An antibody Fv against a SigE family sigma factor

The target is a SigE family sigma factor from Actinomycetota, a kind of protein that directs RNA polymerase to promoters.

Target sequence: MRIRDRDSEFKDFYRHEAPRLRRLAVMLTGDSERASDLAQDTLIKMYTGWNRIRNDDPAPYARRVLVNLCRSAYRRRMLELRKAPAPPTDVVDKEGRVEEALRVAAALSALSTIQRAVVLLRFYEDMTQPEIAQVLDRPLNTVKSDLRRALEKLRPMLDDDIRESR

Starting Fv: VH: QVQLVQSGAEVKKPGASVKVSCKASGYIFVFASMHWVRQAPGQGLEWMGYIYPLDGETEYNQKFKDRVTMTRDTSTSTVYMELSSLRSEDTAVYYCARAKGSSPYIAYWGQGTLVTVSS VL: DVVMTQSPLSLPVTLGQPASISCRSSQSFGEYAAKTFFHWFQQRPGQSPRRLIYKLSKRASGVPDRFSGSGSGTDFTLKISRVEAEDVGVYYCSQVFDLPFTFGGGTKVEIK

Predicted starting complex, target first:
Amino acid sequence: MRIRDRDSEFKDFYRHEAPRLRRLAVMLTGDSERASDLAQDTLIKMYTGWNRIRNDDPAPYARRVLVNLCRSAYRRRMLELRKAPAPPTDVVDKEGRVEEALRVAAALSALSTIQRAVVLLRFYEDMTQPEIAQVLDRPLNTVKSDLRRALEKLRPMLDDDIRESR
Amino acid sequence: QVQLVQSGAEVKKPGASVKVSCKASGYIFVFASMHWVRQAPGQGLEWMGYIYPLDGETEYNQKFKDRVTMTRDTSTSTVYMELSSLRSEDTAVYYCARAKGSSPYIAYWGQGTLVTVSS
Amino acid sequence: DVVMTQSPLSLPVTLGQPASISCRSSQSFGEYAAKTFFHWFQQRPGQSPRRLIYKLSKRASGVPDRFSGSGSGTDFTLKISRVEAEDVGVYYCSQVFDLPFTFGGGTKVEIK
């Protein structure tokens, strides 16, 4: 007697990956409602293609799908609204941490979508630069350059926050 | 180069509380979860829980749920673990440990903090 | 809780000889779960643990190729093809599939 292996494996994947994909989507978009939708769309694509995907490393592939969906949604939004991305969701702490969270959110908002993706895959997902290049389907030297430029944008704001918050 | 530097050893009496700190450097602090794992003398490793510094969300081993609290201070890149109602069996080395990316698997360990509970 | 049972608890080995450490879980892992959530740590005397093998069979950075991990279902194995003096220490398997996350009881590798 054999239960469907596909559904059992996907349930394990979903249980462990859905919260992580949602967090990544929040950091990429700055909007918890939109992020939930994009994470769910990602998981639907993973389910639909599971028999093909399960034989490779599905977690990096899910990140590729999510990042592509976030980039497409961002481009459509910017064409309609002509405004800067919204800051991350209101995770508010009454003491000092509110200001730091807002400054980190503002720094992330200053990055292009691809720059956010590269920073988040590097530091949130702890991927190597070659792994990021493969996930994003982007030349390695371009990923190196994206990361360098993103870190330059982030460093002055984080340095100011650290100095002031002491 | 990720570094996790913990506060110094502590001696406590039964019924007291202890708060161990873990200062992180070498990465963007809010992006990685931090775990706490303890090791009683001559024994193995026991997972206590984790915290995500970005949003402060925690997950605790049910064994400790009513006694453990994990918090963070993003301005100092520091995570805290507080264990209350201490007993002699809580004598252990307490490690903070950073997950690798979004995965829960631990990749970097602090130096450990010995907490001794004696009457 | 998923119980991880290691054997042997103590493993005296002659330098240059192979060593094999077994870890058995109380719950069977499917192929995806094993490849994703099963790990090994090494703790040298007087040191913090360090990552050794992750995602079942992948060596962490700086881990020599004499270390290998494998397994499926409930049975997992760490092998050292030729033990060196620096390999002395305690080895722990770990699962991060179900809460609480759990470790094996440890296997102490010593040079005889």

The site is mostly helical. It includes a charged stretch from Glu9 to Arg23, a nonpolar patch of Met27, Phe123 and Tyr124, and the acidic pair Glu125 and Asp126. Binder residues are marked HC (heavy chain) or LC (light chain) and numbered sequentially along each chain; unmarked residues are the target's. Every structure and binding effect here is predicted by computer, not measured.

The first step changes HC Lys100 to Ser in CDR-H3, where the lysine rests against Asp126. Computed binding holds steady, so the starting design remains the running best. The serine hydrogen-bonds to Asp126, which may make up for the lost charge.

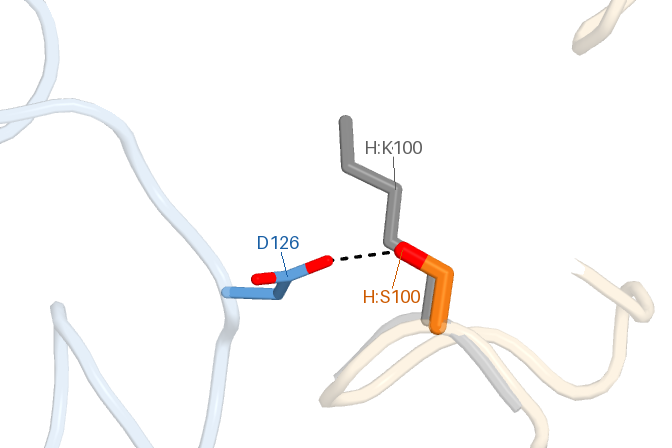
HC Lys100 to Ser beside Asp126, with the old side chain gray, the new one orange and target residues blue. The close-ups each come from a single predicted structure, whose polar contacts are dashed; the description keeps to bonds found in a majority of the models.

The next step pairs two CDR-L3 replacements, LC Phe97 to Leu and LC Asp98 to Tyr. The phenylalanine lies against Asp12 and His16, its backbone bonded to His16, and the aspartate forms a salt bridge with Arg15. Computed binding goes up, and both enter the running best. The leucine keeps the backbone bond and the Asp12 contact, the tyrosine only grazes Asp12 and Arg15, and LC Glu31 gains a salt bridge with Arg54. The light chain may sit better, but neither replacement can be credited alone.

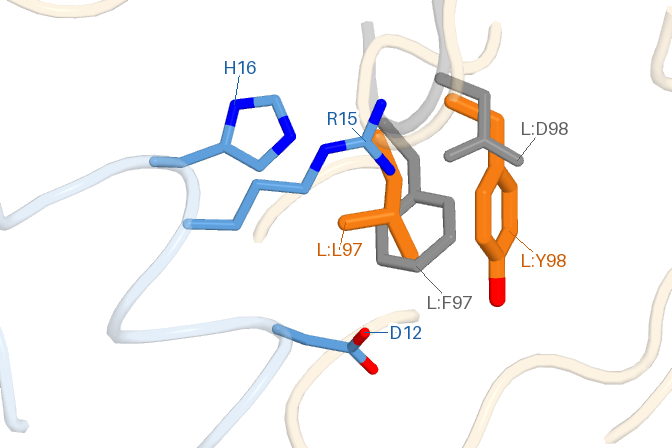
LC Phe97 to Leu and LC Asp98 to Tyr, with Asp12, Arg15 and His16.

In CDR-L1, LC Gly30 to Asn alters a position with no stable target contact. Computed binding goes up, and the asparagine is carried forward. It leans on Glu9 and hydrogen-bonds to Asp12, so the gain probably comes from putting a neutral hydrogen-bond donor beside an acidic surface.

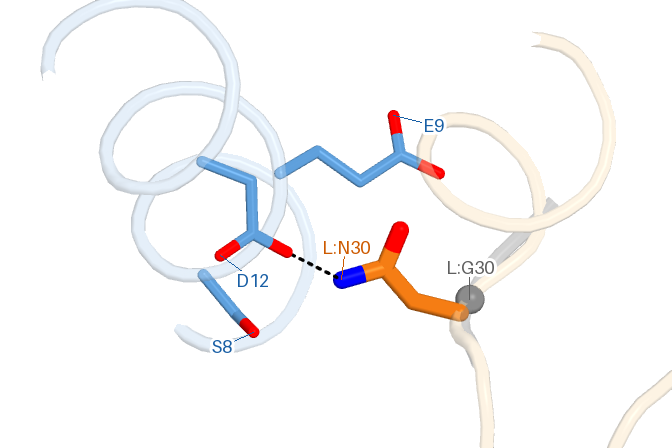
LC Gly30 to Asn, with Ser8, Glu9 and Asp12.

HC Lys100 to Gly removes a side chain that now only brushes Asp126. Computed binding goes down, and the lysine stays. Glycine is equally marginal to Asp126, so contacts do not explain the loss. Since serine is tolerated earlier, glycine may make the loop too flexible.

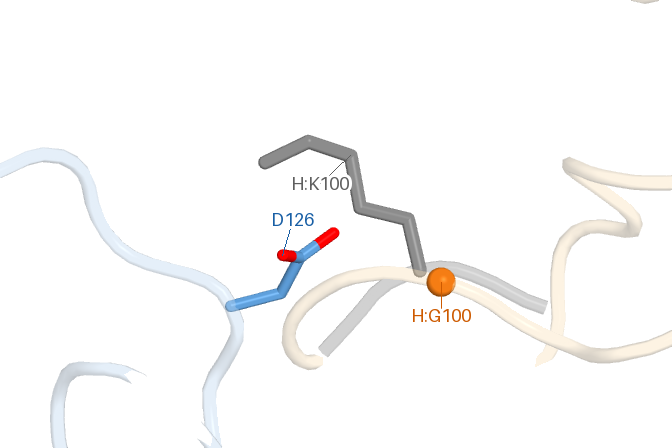
HC Lys100 to Gly, near Asp126.

HC Gly26 to Ser follows in CDR-H1, where the glycine just reaches Asp161. Computed binding is about the same, and the running best stands. The serine finds no lasting partner, as expected at the edge of an interface.

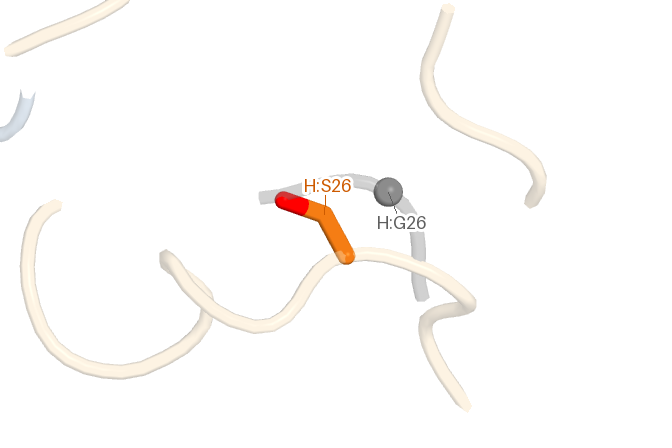
HC Gly26 to Ser, with the old binder laid onto the new pose and no target residue close enough to draw.

In CDR-H2, HC Glu57 to Phe replaces an acid that forms a salt bridge with Arg23. The step leaves computed binding level and is set aside. The ring settles against Lys94 instead. The bridge may be dispensable because HC Asp55 also pairs with Arg23.

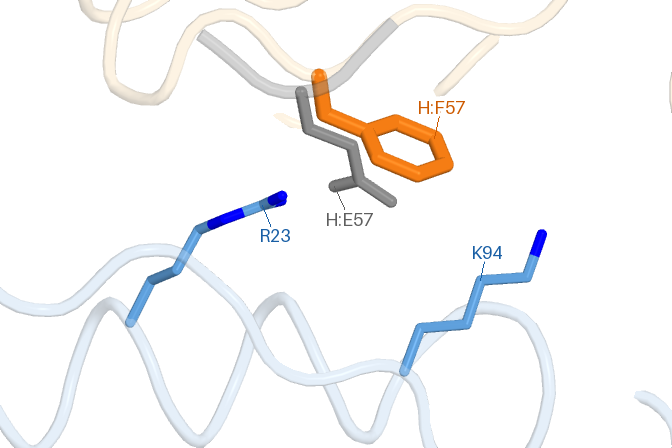
HC Glu57 to Phe, with Arg23 and Lys94.

LC Tyr32 to Arg changes a CDR-L1 residue that nestles among Glu9, Asp12, Phe13, Trp50 and Pro58, with a backbone hydrogen bond to Glu9. Computed binding goes down sharply, and the tyrosine is retained. Arginine keeps only Pro58, and LC Asn30 loses its hold on Glu9 and Asp12. Despite the nearby acids, a flexible, charged chain seems a poor substitute for a ring in this partly aromatic pocket.

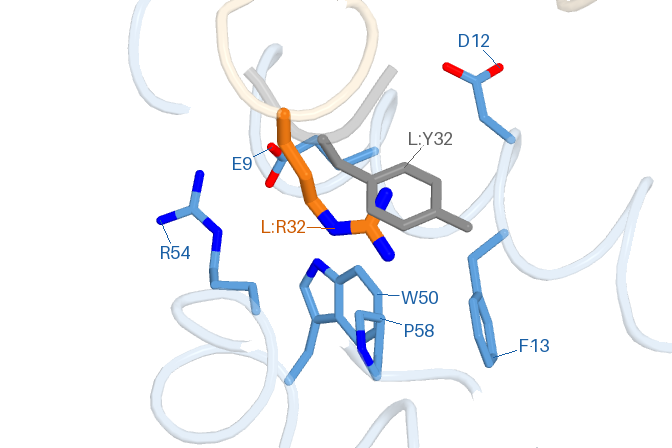
LC Tyr32 to Arg, with Glu9, Asp12, Phe13, Trp50 and Pro58.

LC Tyr32 to His puts a different ring in place of the one lying among those same residues. Again computed binding goes down a long way, and the running best is unchanged. Histidine shifts to Arg54 and Asn55, and LC Glu31 loses its salt bridge with Arg54. The pocket apparently needs a larger, less polar ring, which may also position the rest of the loop.

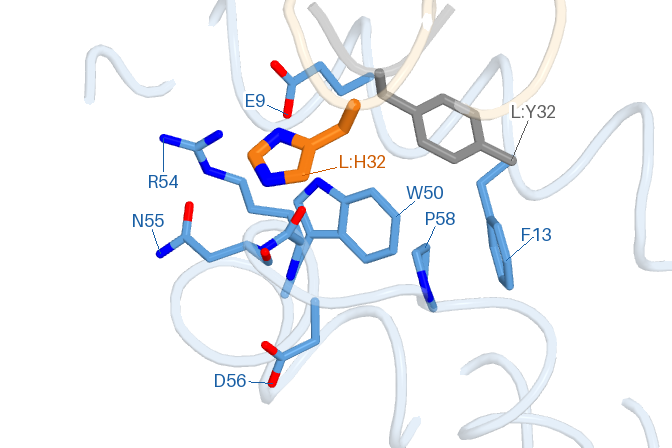
LC Tyr32 to His, with Phe13, Trp50, Arg54, Asn55 and Pro58.

In CDR-H3, HC Ser102 to Tyr enlarges a residue that touches Arg20, bonds to it through the backbone, and hydrogen-bonds to Arg63 and Glu125. Computed binding hardly moves, so serine stays. The tyrosine lies against Ala59, Pro60, Glu125 and Met127, while HC Gly101 takes over the backbone bond to Arg20. The loop seems to trade one set of contacts for an equivalent one.

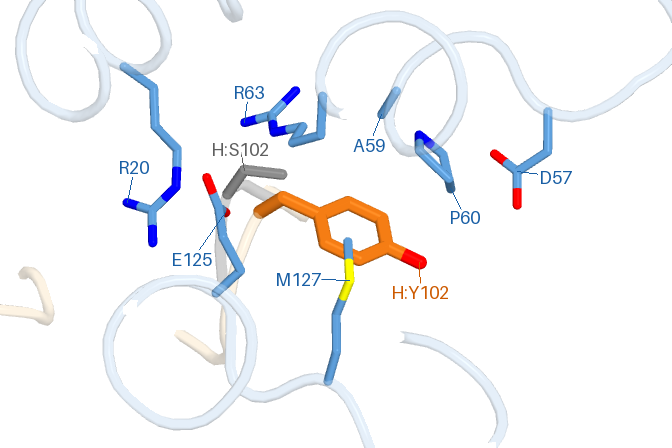
HC Ser102 to Tyr, with Arg20, Ala59, Pro60, Arg63, Glu125 and Met127.

HC Tyr27 to Val concerns a CDR-H1 residue without a regular partner on the target. With computed binding essentially unchanged, it is not adopted. Valine has no such partner either, which probably explains the indifference.

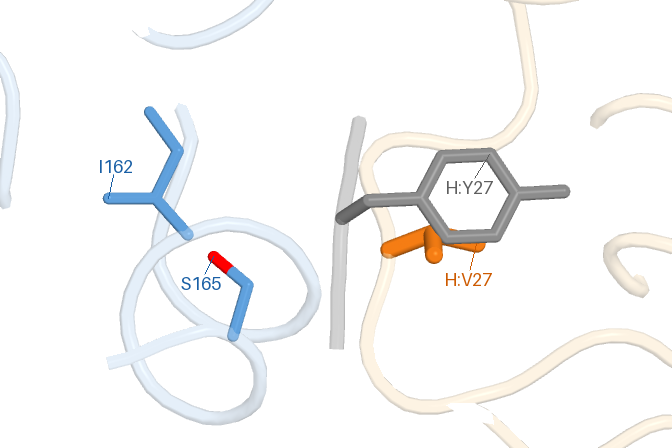
HC Tyr27 to Val, with Ile162 and Ser165.

HC Ser102 to Gly strips the side chain from the residue that bonds with Arg20, Arg63 and Glu125. Computed binding stays where it is, as does the running best. Glycine only skims Arg20 and Glu125, suggesting that the serine's hydrogen bonds bring little net benefit.

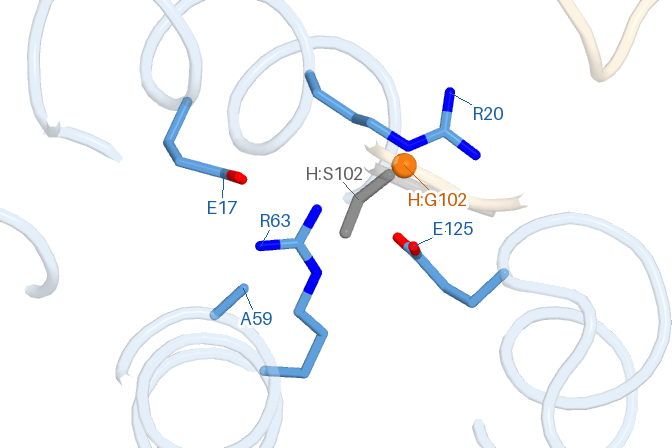
HC Ser102 to Gly, with Arg20, Arg63 and Glu125.

Back in CDR-L3, LC Leu97 to Ala shortens a residue that touches Asp12 and bonds to His16 through its backbone. Computed binding goes up, and alanine joins the running best. Its backbone now bonds to both Arg15 and His16, and LC Tyr98 gains a hydrogen bond and closer contact with Asp12. Less bulk probably lets the loop approach this polar helix more closely.

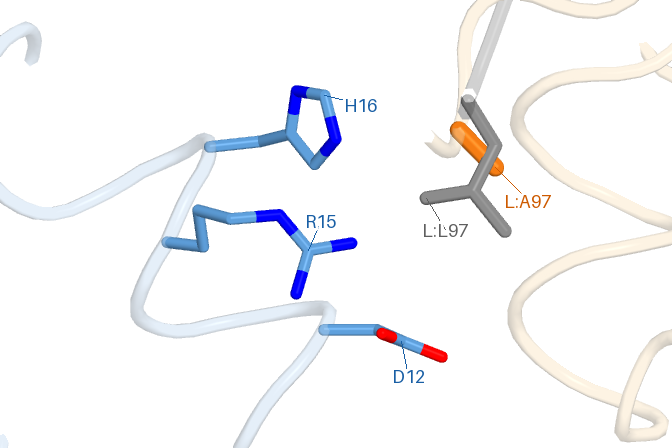
LC Leu97 to Ala, with Asp12, Arg15 and His16.

HC Tyr52 to Phe removes the hydroxyl from a CDR-H2 ring resting on Arg23. No real change in computed binding follows, and tyrosine remains. Phenylalanine touches both Arg23 and Tyr124, so the hydroxyl appears unnecessary.

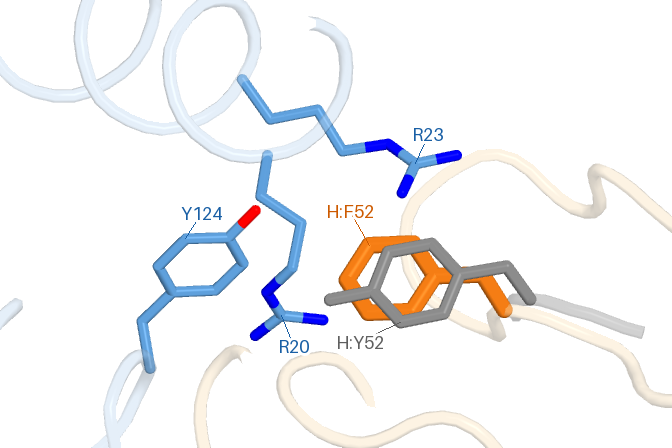
HC Tyr52 to Phe, with Arg20, Arg23 and Tyr124.

HC Phe31 to Leu and HC Ser102 to Asp come together. The CDR-H1 phenylalanine covers Met27, Val104, Phe123 and Tyr124, while the serine contacts Arg20, Tyr124 and Glu125. Computed binding goes down, and neither is kept. Leucine misses Val104. The aspartate forms a salt bridge with Arg23 but loses Glu125, and HC Lys100 loses the salt bridge it has by now made with Asp126. Poorer nonpolar coverage or an extra acid near Glu125 and Asp126 could be responsible; the step cannot separate them.

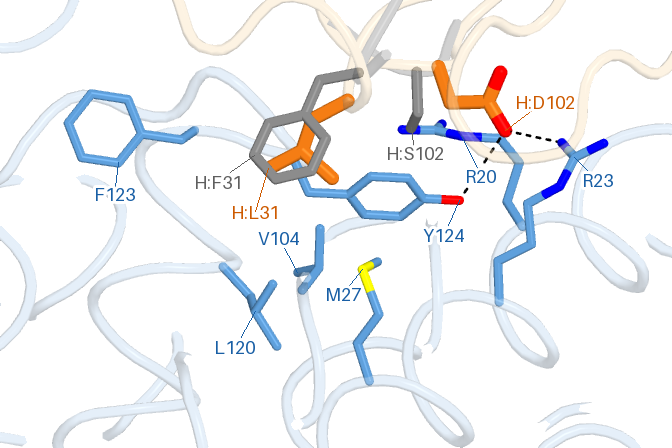
HC Phe31 to Leu and HC Ser102 to Asp, with Arg20, Arg23, Met27, Val104, Phe123 and Tyr124.

HC Tyr52 to Trp enlarges the ring that lies on Arg23. Computed binding is much as before, and the running best stands. Tryptophan reaches Arg20 and Tyr124 too, while HC Thr74 parts from Glu100. All three aromatic residues seem to serve equally here.

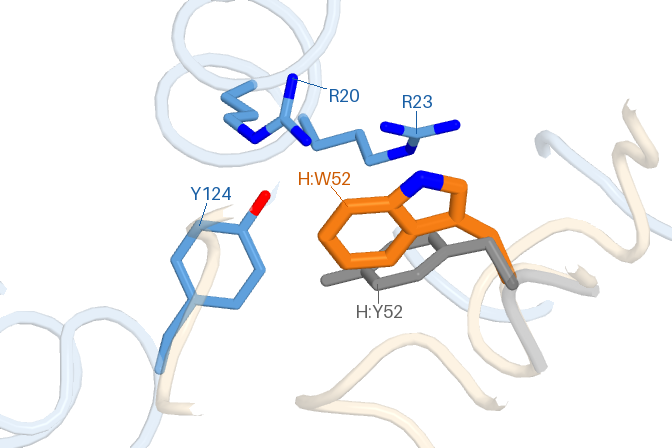
HC Tyr52 to Trp, with Arg20, Arg23 and Tyr124.

The best design overall carries LC Gly30 to Asn, LC Phe97 to Ala and LC Asp98 to Tyr, with the heavy chain unchanged. Its computed binding is far above that of the start, and its interface is predicted with confidence.

Final Fv: VH: QVQLVQSGAEVKKPGASVKVSCKASGYIFVFASMHWVRQAPGQGLEWMGYIYPLDGETEYNQKFKDRVTMTRDTSTSTVYMELSSLRSEDTAVYYCARAKGSSPYIAYWGQGTLVTVSS VL: DVVMTQSPLSLPVTLGQPASISCRSSQSFNEYAAKTFFHWFQQRPGQSPRRLIYKLSKRASGVPDRFSGSGSGTDFTLKISRVEAEDVGVYYCSQVAYLPFTFGGGTKVEIK

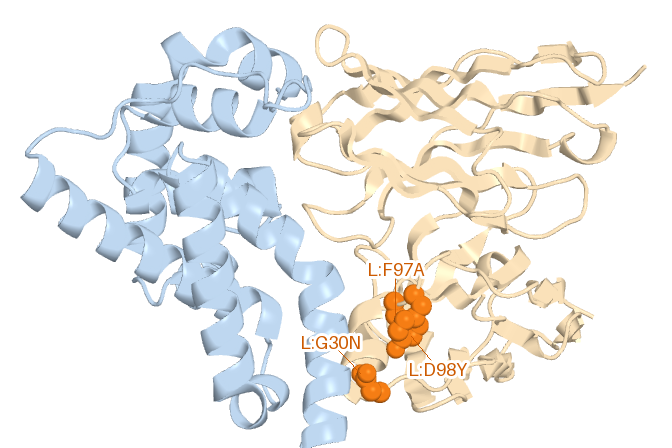
The final complex, with the target pale blue, the binder pale orange and side chains that differ from the start as orange spheres.

For this target, the predictions favor a light chain fitted closely to the helix running from Ser8 to His16. That means tyrosine at LC 32 against Phe13, Trp50 and Pro58, a neutral donor such as asparagine at LC 30 for Asp12, and a small residue at LC 97 whose backbone can reach Arg15 and His16. Tyrosine at LC 98 fits this arrangement, though it is never tested alone.

On the heavy chain, the favored design keeps phenylalanine at HC 31 on the nonpolar patch, an aromatic ring at HC 52 and an acid at HC 55 against Arg23, and lysine at HC 100 near Asp126. HC 26, 27, 57 and 102 tolerate the single replacements tried, without predicted gain. The predictions argue most strongly against arginine or histidine at LC 32, and also against glycine at HC 100 and leucine at HC 31 combined with aspartate at HC 102.